# Mutations in a minibinder for a Nitrospira response regulatory domain

The target was the response regulatory domain-containing protein from Nitrospira.

Target sequence: MTDRTDEPNTRRILVIDDDPDIRRLLRLALEDAGNDVREAQEGEDGLAIARQEQCDLAIVDLFMPGKEGLETILALRRDMPQIKLIAMSGGSGHTDMLPAARSFGADQTIHKPYELDTLLTSIAALLSKH

Starting binder sequence: PRRRRPRTPEERREDREEYALTPRIFRLLFEQLNIAKEALKATDPDSPEGKKYIAKIIKLLEAIVKTQEDFVAFLEDVLA

Structure prediction before any mutation:
């Protein structure tokens, strides 16, 4: 049985996004807010981290190289039923993946571009729910 | 007014990738829809669990409709 850290008010947040500038921005903002941050640049690596480190919330970019944003949402919900999931999409075509991500169990969906403060507020709200 | 320019080879490749994206999304949506429908069949639809499956089916159907609308819009843009 995998244990959870007992540290109050320290949450482990996984950022799965292939854009290093986005990962750096999010890491800095989330660490400043007191969170423990993990990063992955693709879905398969992110799933491995989430399984090994018991993350409380994952932020998943749906438009990653290697294609697997929606499949990553499905796998995270299947393997870690209590994880909070935020799906993000900034695709430029006609195809909007956010409705599918929500139907697959994403707790929130966010279209890029986004305001950082709004994202941080959403993360705090999701992490306060049990 | 904006003048239409000939599409580059890279833009045509991106169009083909967008065309291929929709079937992949539909496959995932229909797989999840079937799972939810089978789960509902094994559940009292008036129970809290049954109502959860019904809500999931509705969301999946709404996502399917949106995906179809996006695909039609893409095809209309390709034809223009």
């Amino acid at each position: 049985m995998t244990d959870r850290t007992d540290e109050p008010n320290t949450r482990r947040i996984l950022v799965i996004d292939d854009d290093p500038d986005i990962r750096r921005l999010l890491r800095l903002a989330l660490e400043d807010a007191g969170n423990d941050v993990r990063e992955a640049q693709e879905g398969e690596d992110g799933l491995a981290i989430a399984r090994q480190e018991q993350c409380d919330l994952a932020i998943v970019d749906l438009f990653m190289p290697g294609k697997e944003g929606l499949e990553t949402i499905l796998a995270l919900r299947r393997d870690m039923p209590q994880i909070k999931l935020i799906a993000m999409s900034g695709g430029s075509g006609h195809t909007d993946m956010l409705p599918a991500a929500r139907s697959f169990g994403a707790d929130q969906t966010i279209h890029k571009p986004y305001e950082l403060d709004t994202l941080l507020t959403s993360i705090a709200a999701l992490l306060s729910k049990h | 007014p904006r003048r239409r320019r000939p599409r580059t080879p890279e833009e045509r490749r991106e169009d083909r990738e967008e065309y291929a994206l929709t079937p992949r999304i539909f496959r995932l949506l229909f797989e999840q829809l079937n799972i939810a429908k089978e789960a509902l069949k094994a559940t009292d639809p008036d129970s809290p669990e049954g109502k959860k499956y019904i809500a999931k089916i509705i969301k999946l159907l709404e996502a399917i409709v949106k995906t179809q609308e996006d695909f039609v819009a893409f095809l209309e843009d390709v034809l223009a």

All structures and outcomes described here were computational predictions, and none was measured experimentally.

## Positions along the two binder helices

The first candidate carried D70P in the binder's second helix, and its predicted affinity fell below that of the starting design. Neither sequence could be placed reliably on the target, so contacts offered no explanation. Proline lacks a backbone amide hydrogen and may have disturbed the helix.

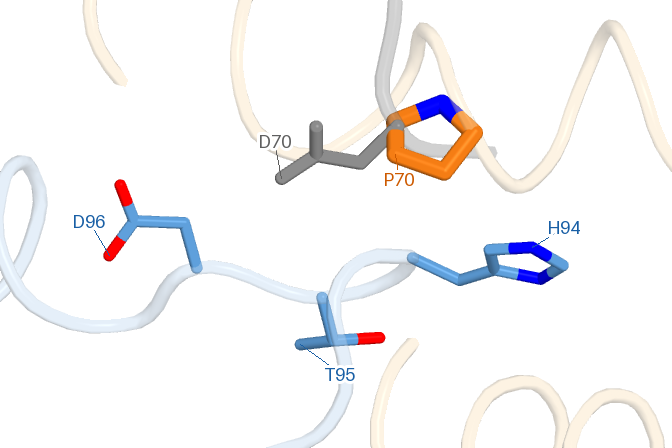
D70P near target H94, T95 and D96, with the old side chain in gray, the new one in orange and target residues in blue. These views use one predicted model apiece and draw its polar contacts as dashes; some don't hold up in repeat predictions, and the text doesn't count them.

The effect of E18D, in the first helix, was a reduction in predicted target engagement. Aspartate kept the charge on a shorter side chain, but with no dependable binding mode before or after, the loss could not be traced to a contact.

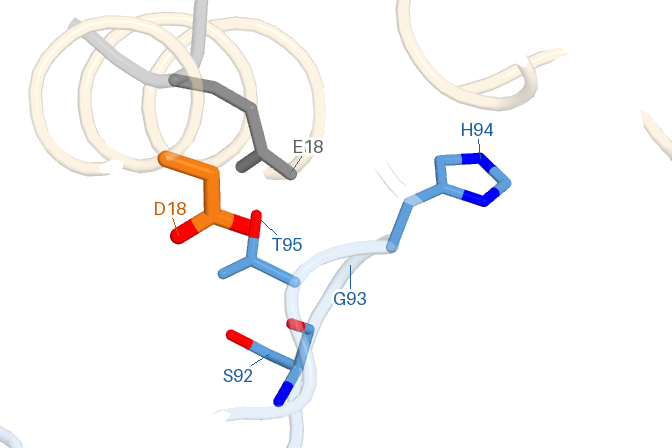
E18D near target S92, G93, H94 and T95.

The modelled interaction of the D70Y candidate lost strength against the starting design. An aromatic ring in place of the small acid left the binder's position unresolved, and the starting design remained the current lead.

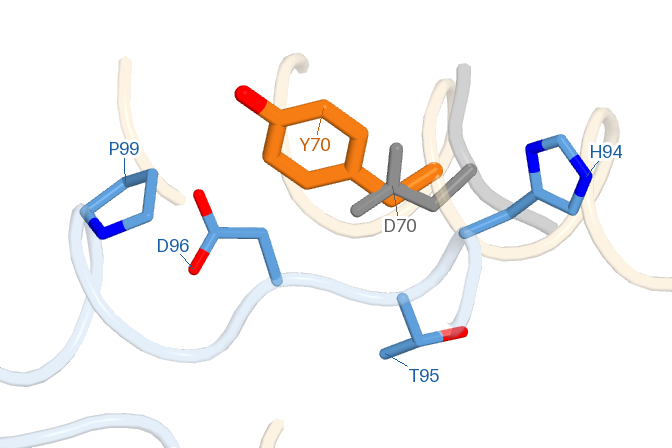
D70Y near target H94, T95, D96 and P99.

Predicted binding improved greatly after K56N, in the second helix. The binder now adopted a well-defined position, in which N56 only grazed target S103. So light a contact hardly explained the gain, and removing a long, positively charged side chain may have mattered more than adding asparagine. This candidate became the current lead.

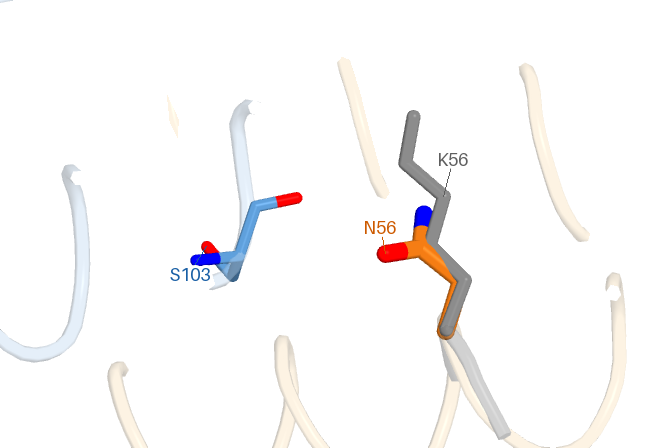
K56N near target S103.

## The first helix and the contacts around target S103

The binder carrying R24L was predicted to underperform the current lead. Both arginine and leucine at this first-helix position rested against target E68, so the contacts did not account for the difference. A positive charge may have suited that acidic neighbor better, although no salt bridge was modelled.

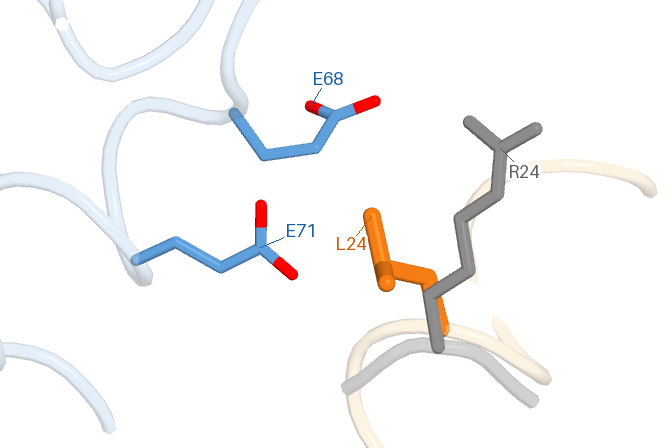
R24L near target E68 and E71.

When N56K and L79Q were introduced together in the second helix, the predicted complex was far weaker. N56 had brushed target S103 and L79 had made no persistent contact, yet the candidate could no longer be positioned reliably. This agreed with the earlier behavior of lysine at position 56, though a contribution from L79Q could not be excluded.

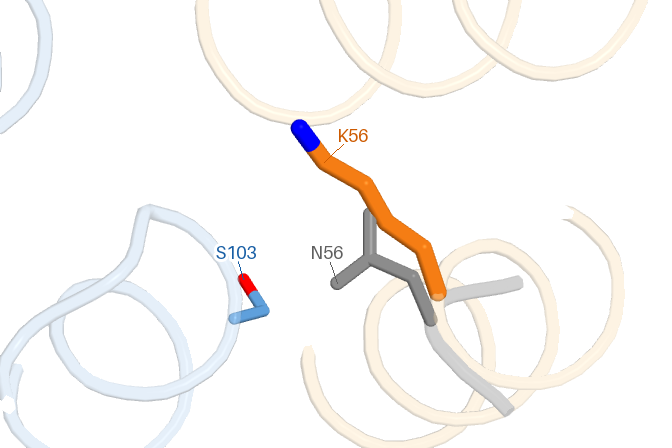
N56K near target S103.

Predicted affinity for the L21N candidate dropped sharply. Binder L21, in the first helix, had lain against target T95 and M97, whereas asparagine kept no lasting contact. Binder T22 gained a hydrogen bond to target T95, while binder R24 lost its contact with target E68. The new bond apparently could not compensate for losing a hydrophobic side chain beside the methionine.

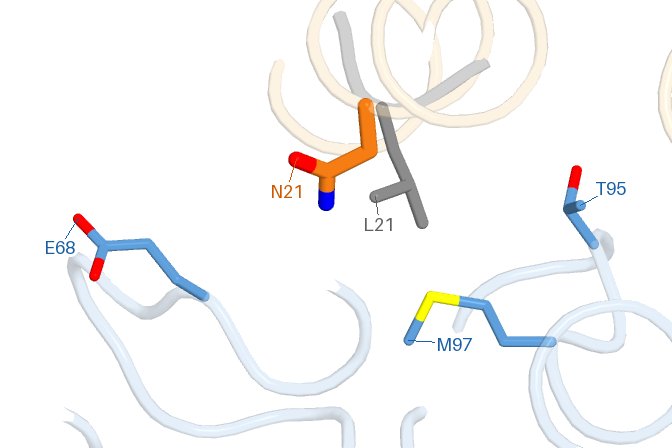
L21N near target E68, T95 and M97.

The combined effect of E18Q and R27M, both in the first helix, was a large reduction in predicted engagement. Binder E18 had nestled against the target loop at G93, H94 and T95, hydrogen bonding to the backbone of H94 and T95 and to the T95 side chain. Binder R27 had formed a salt bridge with target E71. With both charges removed, no reliable binding mode remained, and this candidate alone could not apportion the loss.

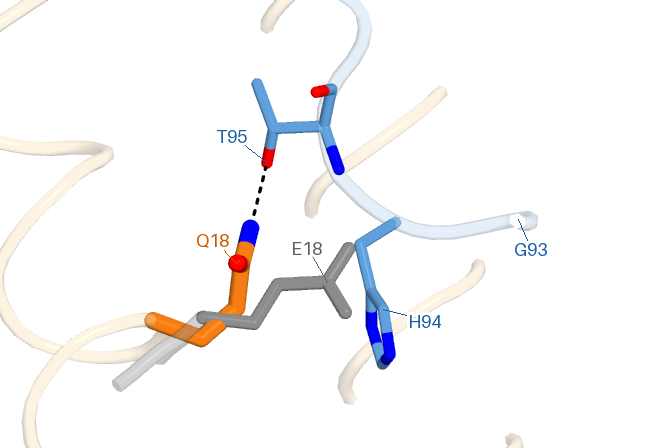
E18Q near target G93, H94 and T95.

With R27Y, the modelled interaction lost strength against the current lead. Tyrosine could not replace the salt bridge to target E71 and found no stable partner. Binder L21 also lost contact with target M97, as did binder I25 with target L70, suggesting that the charge pair had helped to seat the first helix.

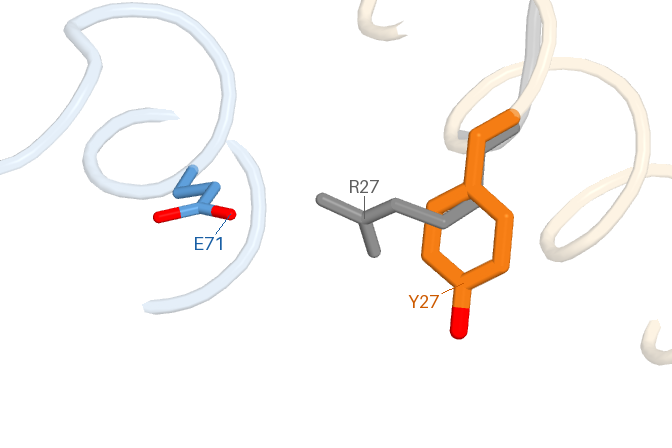
R27Y near target E71.

Predicted binding was greatly reduced after E18W. The glutamate's hydrogen bonds to target H94 and T95 gave way to an uncertain placement of the whole binder. Tryptophan was bulky and could not accept hydrogen bonds as a carboxylate does, which probably made it a poor partner for this loop.

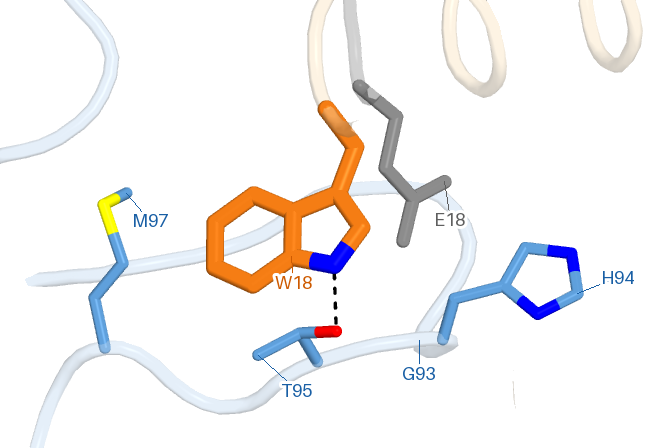
E18W near target G93, H94, T95 and M97.

The candidate carrying E18Q alone was predicted to bind far less well than the current lead. It too lacked a defined binding mode, so this mutation sufficed for a large loss without R27M. Glutamine nearly matched glutamate in size, which implied that the loop at target H94 and T95 favored the charged carboxylate, with both oxygens free to accept hydrogen bonds.

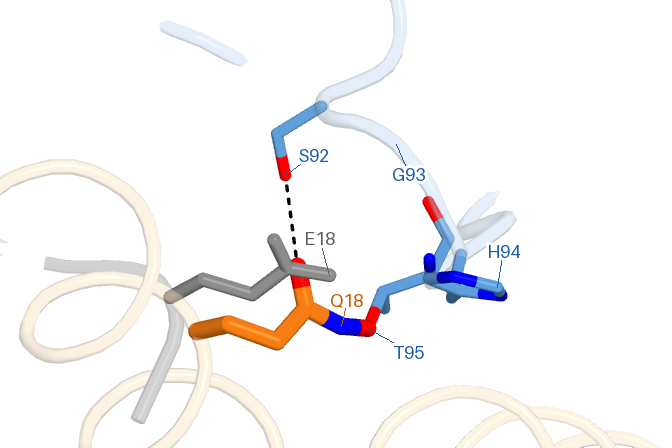
E18Q near target S92, G93, H94 and T95.

When R24E and K59Y were introduced, the modelled complex was much weaker. Binder R24 had touched target E68, and binder K59, in the second helix, had leaned on target S103. Afterwards the binder had no trustworthy position. Repulsion between the new glutamate and target E68 was one possible cause and crowding by tyrosine another, but the mutations were not tested separately.

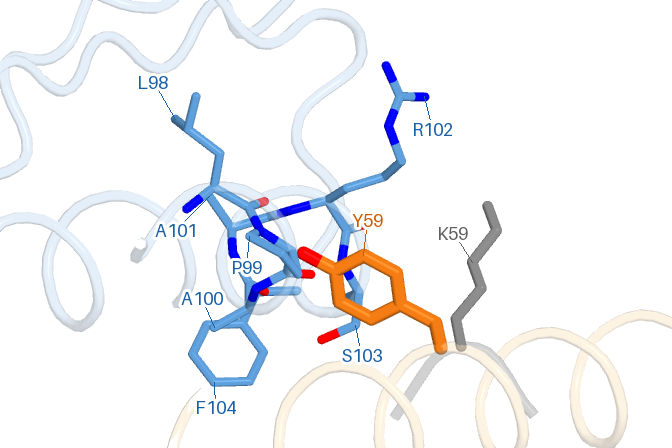
K59Y, with the candidate laid onto the earlier design's pose, near target residues L98 through F104.

## Contacts with the target's helices and the H94 loop

Predicted affinity rose with Q32E, in the first helix. Glutamine and glutamate both lay against target L74 and F104, so the immediate contacts did not explain the gain. The added negative charge may have been attracted to nearby target R78. This candidate became the current lead.

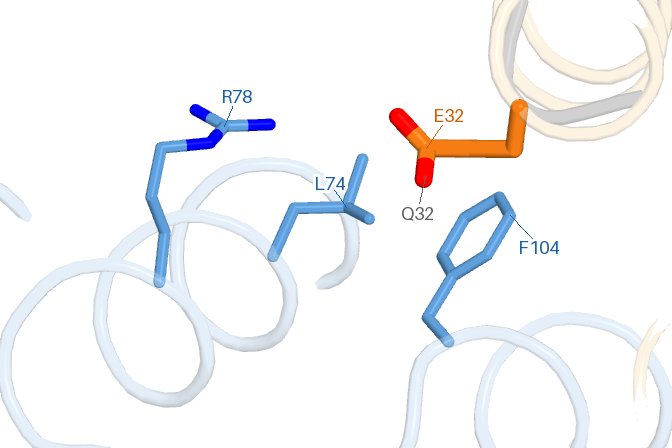
Q32E near target L74, R78 and F104.

The effect of E32Q together with D77E was a large reduction in predicted engagement. Binder residue 32 stayed against target L74 and F104. In the second helix, D77 had rested on target H94, and the longer E77 hydrogen bonded to it instead, while binder L21 lost contact with target T95. Because the loss exceeded the earlier gain from Q32E, D77E probably contributed despite its new bond.

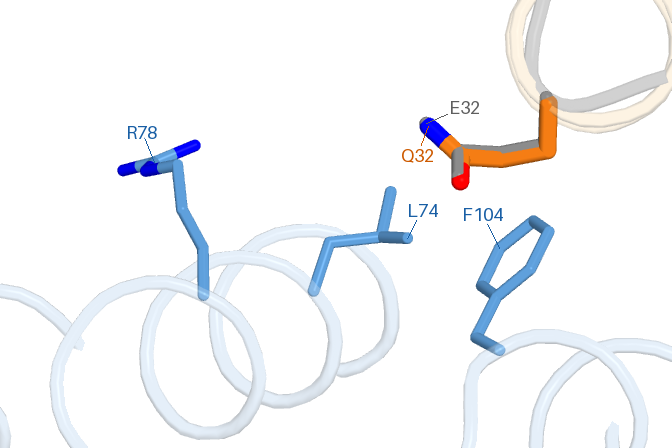
E32Q near target L74, R78 and F104.

The modelled interaction of the I25Y candidate was far weaker than that of the current lead. Binder I25, in the first helix, had sat against target M97, and with tyrosine the binder could not be placed with confidence. The site probably suited a compact aliphatic group and lacked room for the ring.

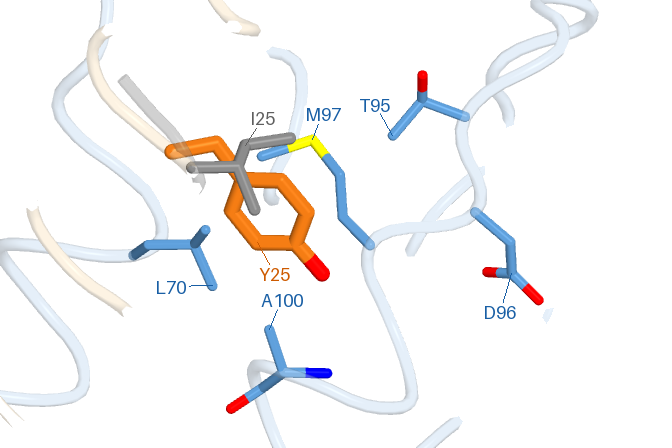
I25Y near target L70, T95, D96, M97 and A100.

Predicted binding fell steeply after A73P. Binder A73 had made only a glancing contact with target H94, yet proline left the binding mode undefined. Distortion of the second helix beside the target loop seemed a likelier cause than the loss of that contact.

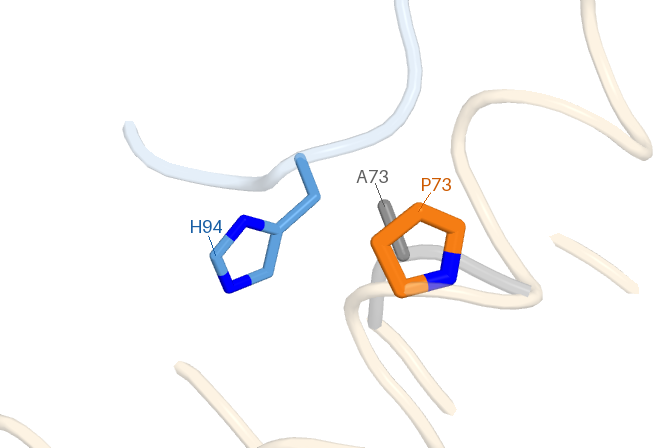
A73P near target H94.

The binder carrying R24Y and K59M was predicted to outperform the current lead. Binder R24 by then had no consistent target contact, whereas Y24 lay against target E71. Binder K59 had touched target S103, and M59 reached both R102 and S103. The ring may have supplied useful surface, and neutral methionine may have been easier than lysine to place beside an arginine, but neither mutation could be credited alone. Both were carried forward.

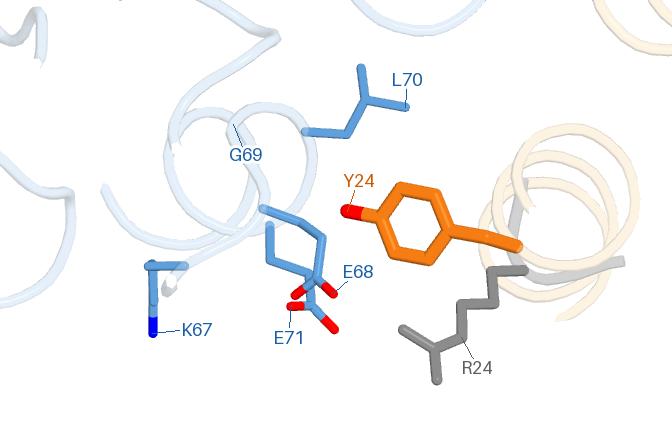
R24Y near target K67, E68, G69, L70 and E71.

## The interface as a whole

The best design combined R24Y, Q32E, K56N and K59M. It was predicted to bind far better than the starting design, and its interface was modelled with confidence.

Final binder sequence: PRRRRPRTPEERREDREEYALTPYIFRLLFEELNIAKEALKATDPDSPEGKKYIANIIMLLEAIVKTQEDFVAFLEDVLA

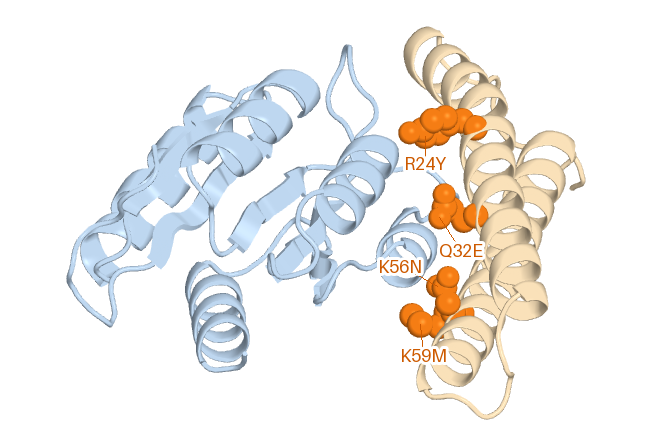
The final complex, with the target in pale blue, the binder in pale orange and side chains that differ from the start as orange spheres.

The predictions favored a binder that gripped the target's G93 to D96 loop with acidic side chains. Binder E18 hydrogen bonded to target H94 and T95, and none of its replacements helped. Binder D70 hydrogen bonded to the backbone of target D96, while binder F74 and D77 rested against target H94.

Beside that loop, the predictions favored aliphatic side chains. Binder L21 and I25 covered target M97, and binder L28, L29 and L60 gathered around target F104, although those three leucines were never varied. Binder A63 and K66, also unvaried, met target P99. At the margins, the preferred residues were E32, which formed a salt bridge with target R78 in the final model, and R27, which had paired with target E71 in an earlier lead. Asparagine was favored over lysine at binder position 56, and Y24 and M59 were favored as a pair.

The models argued against removing the carboxylate at binder position 18, a polar residue at 21, tyrosine at 25 or 27, and proline at 70 or 73. They also cautioned against glutamate at 77 and the combination of E24 with Y59. A new hydrogen bond did not ensure better predicted binding when the contacts around target T95 and M97 were lost.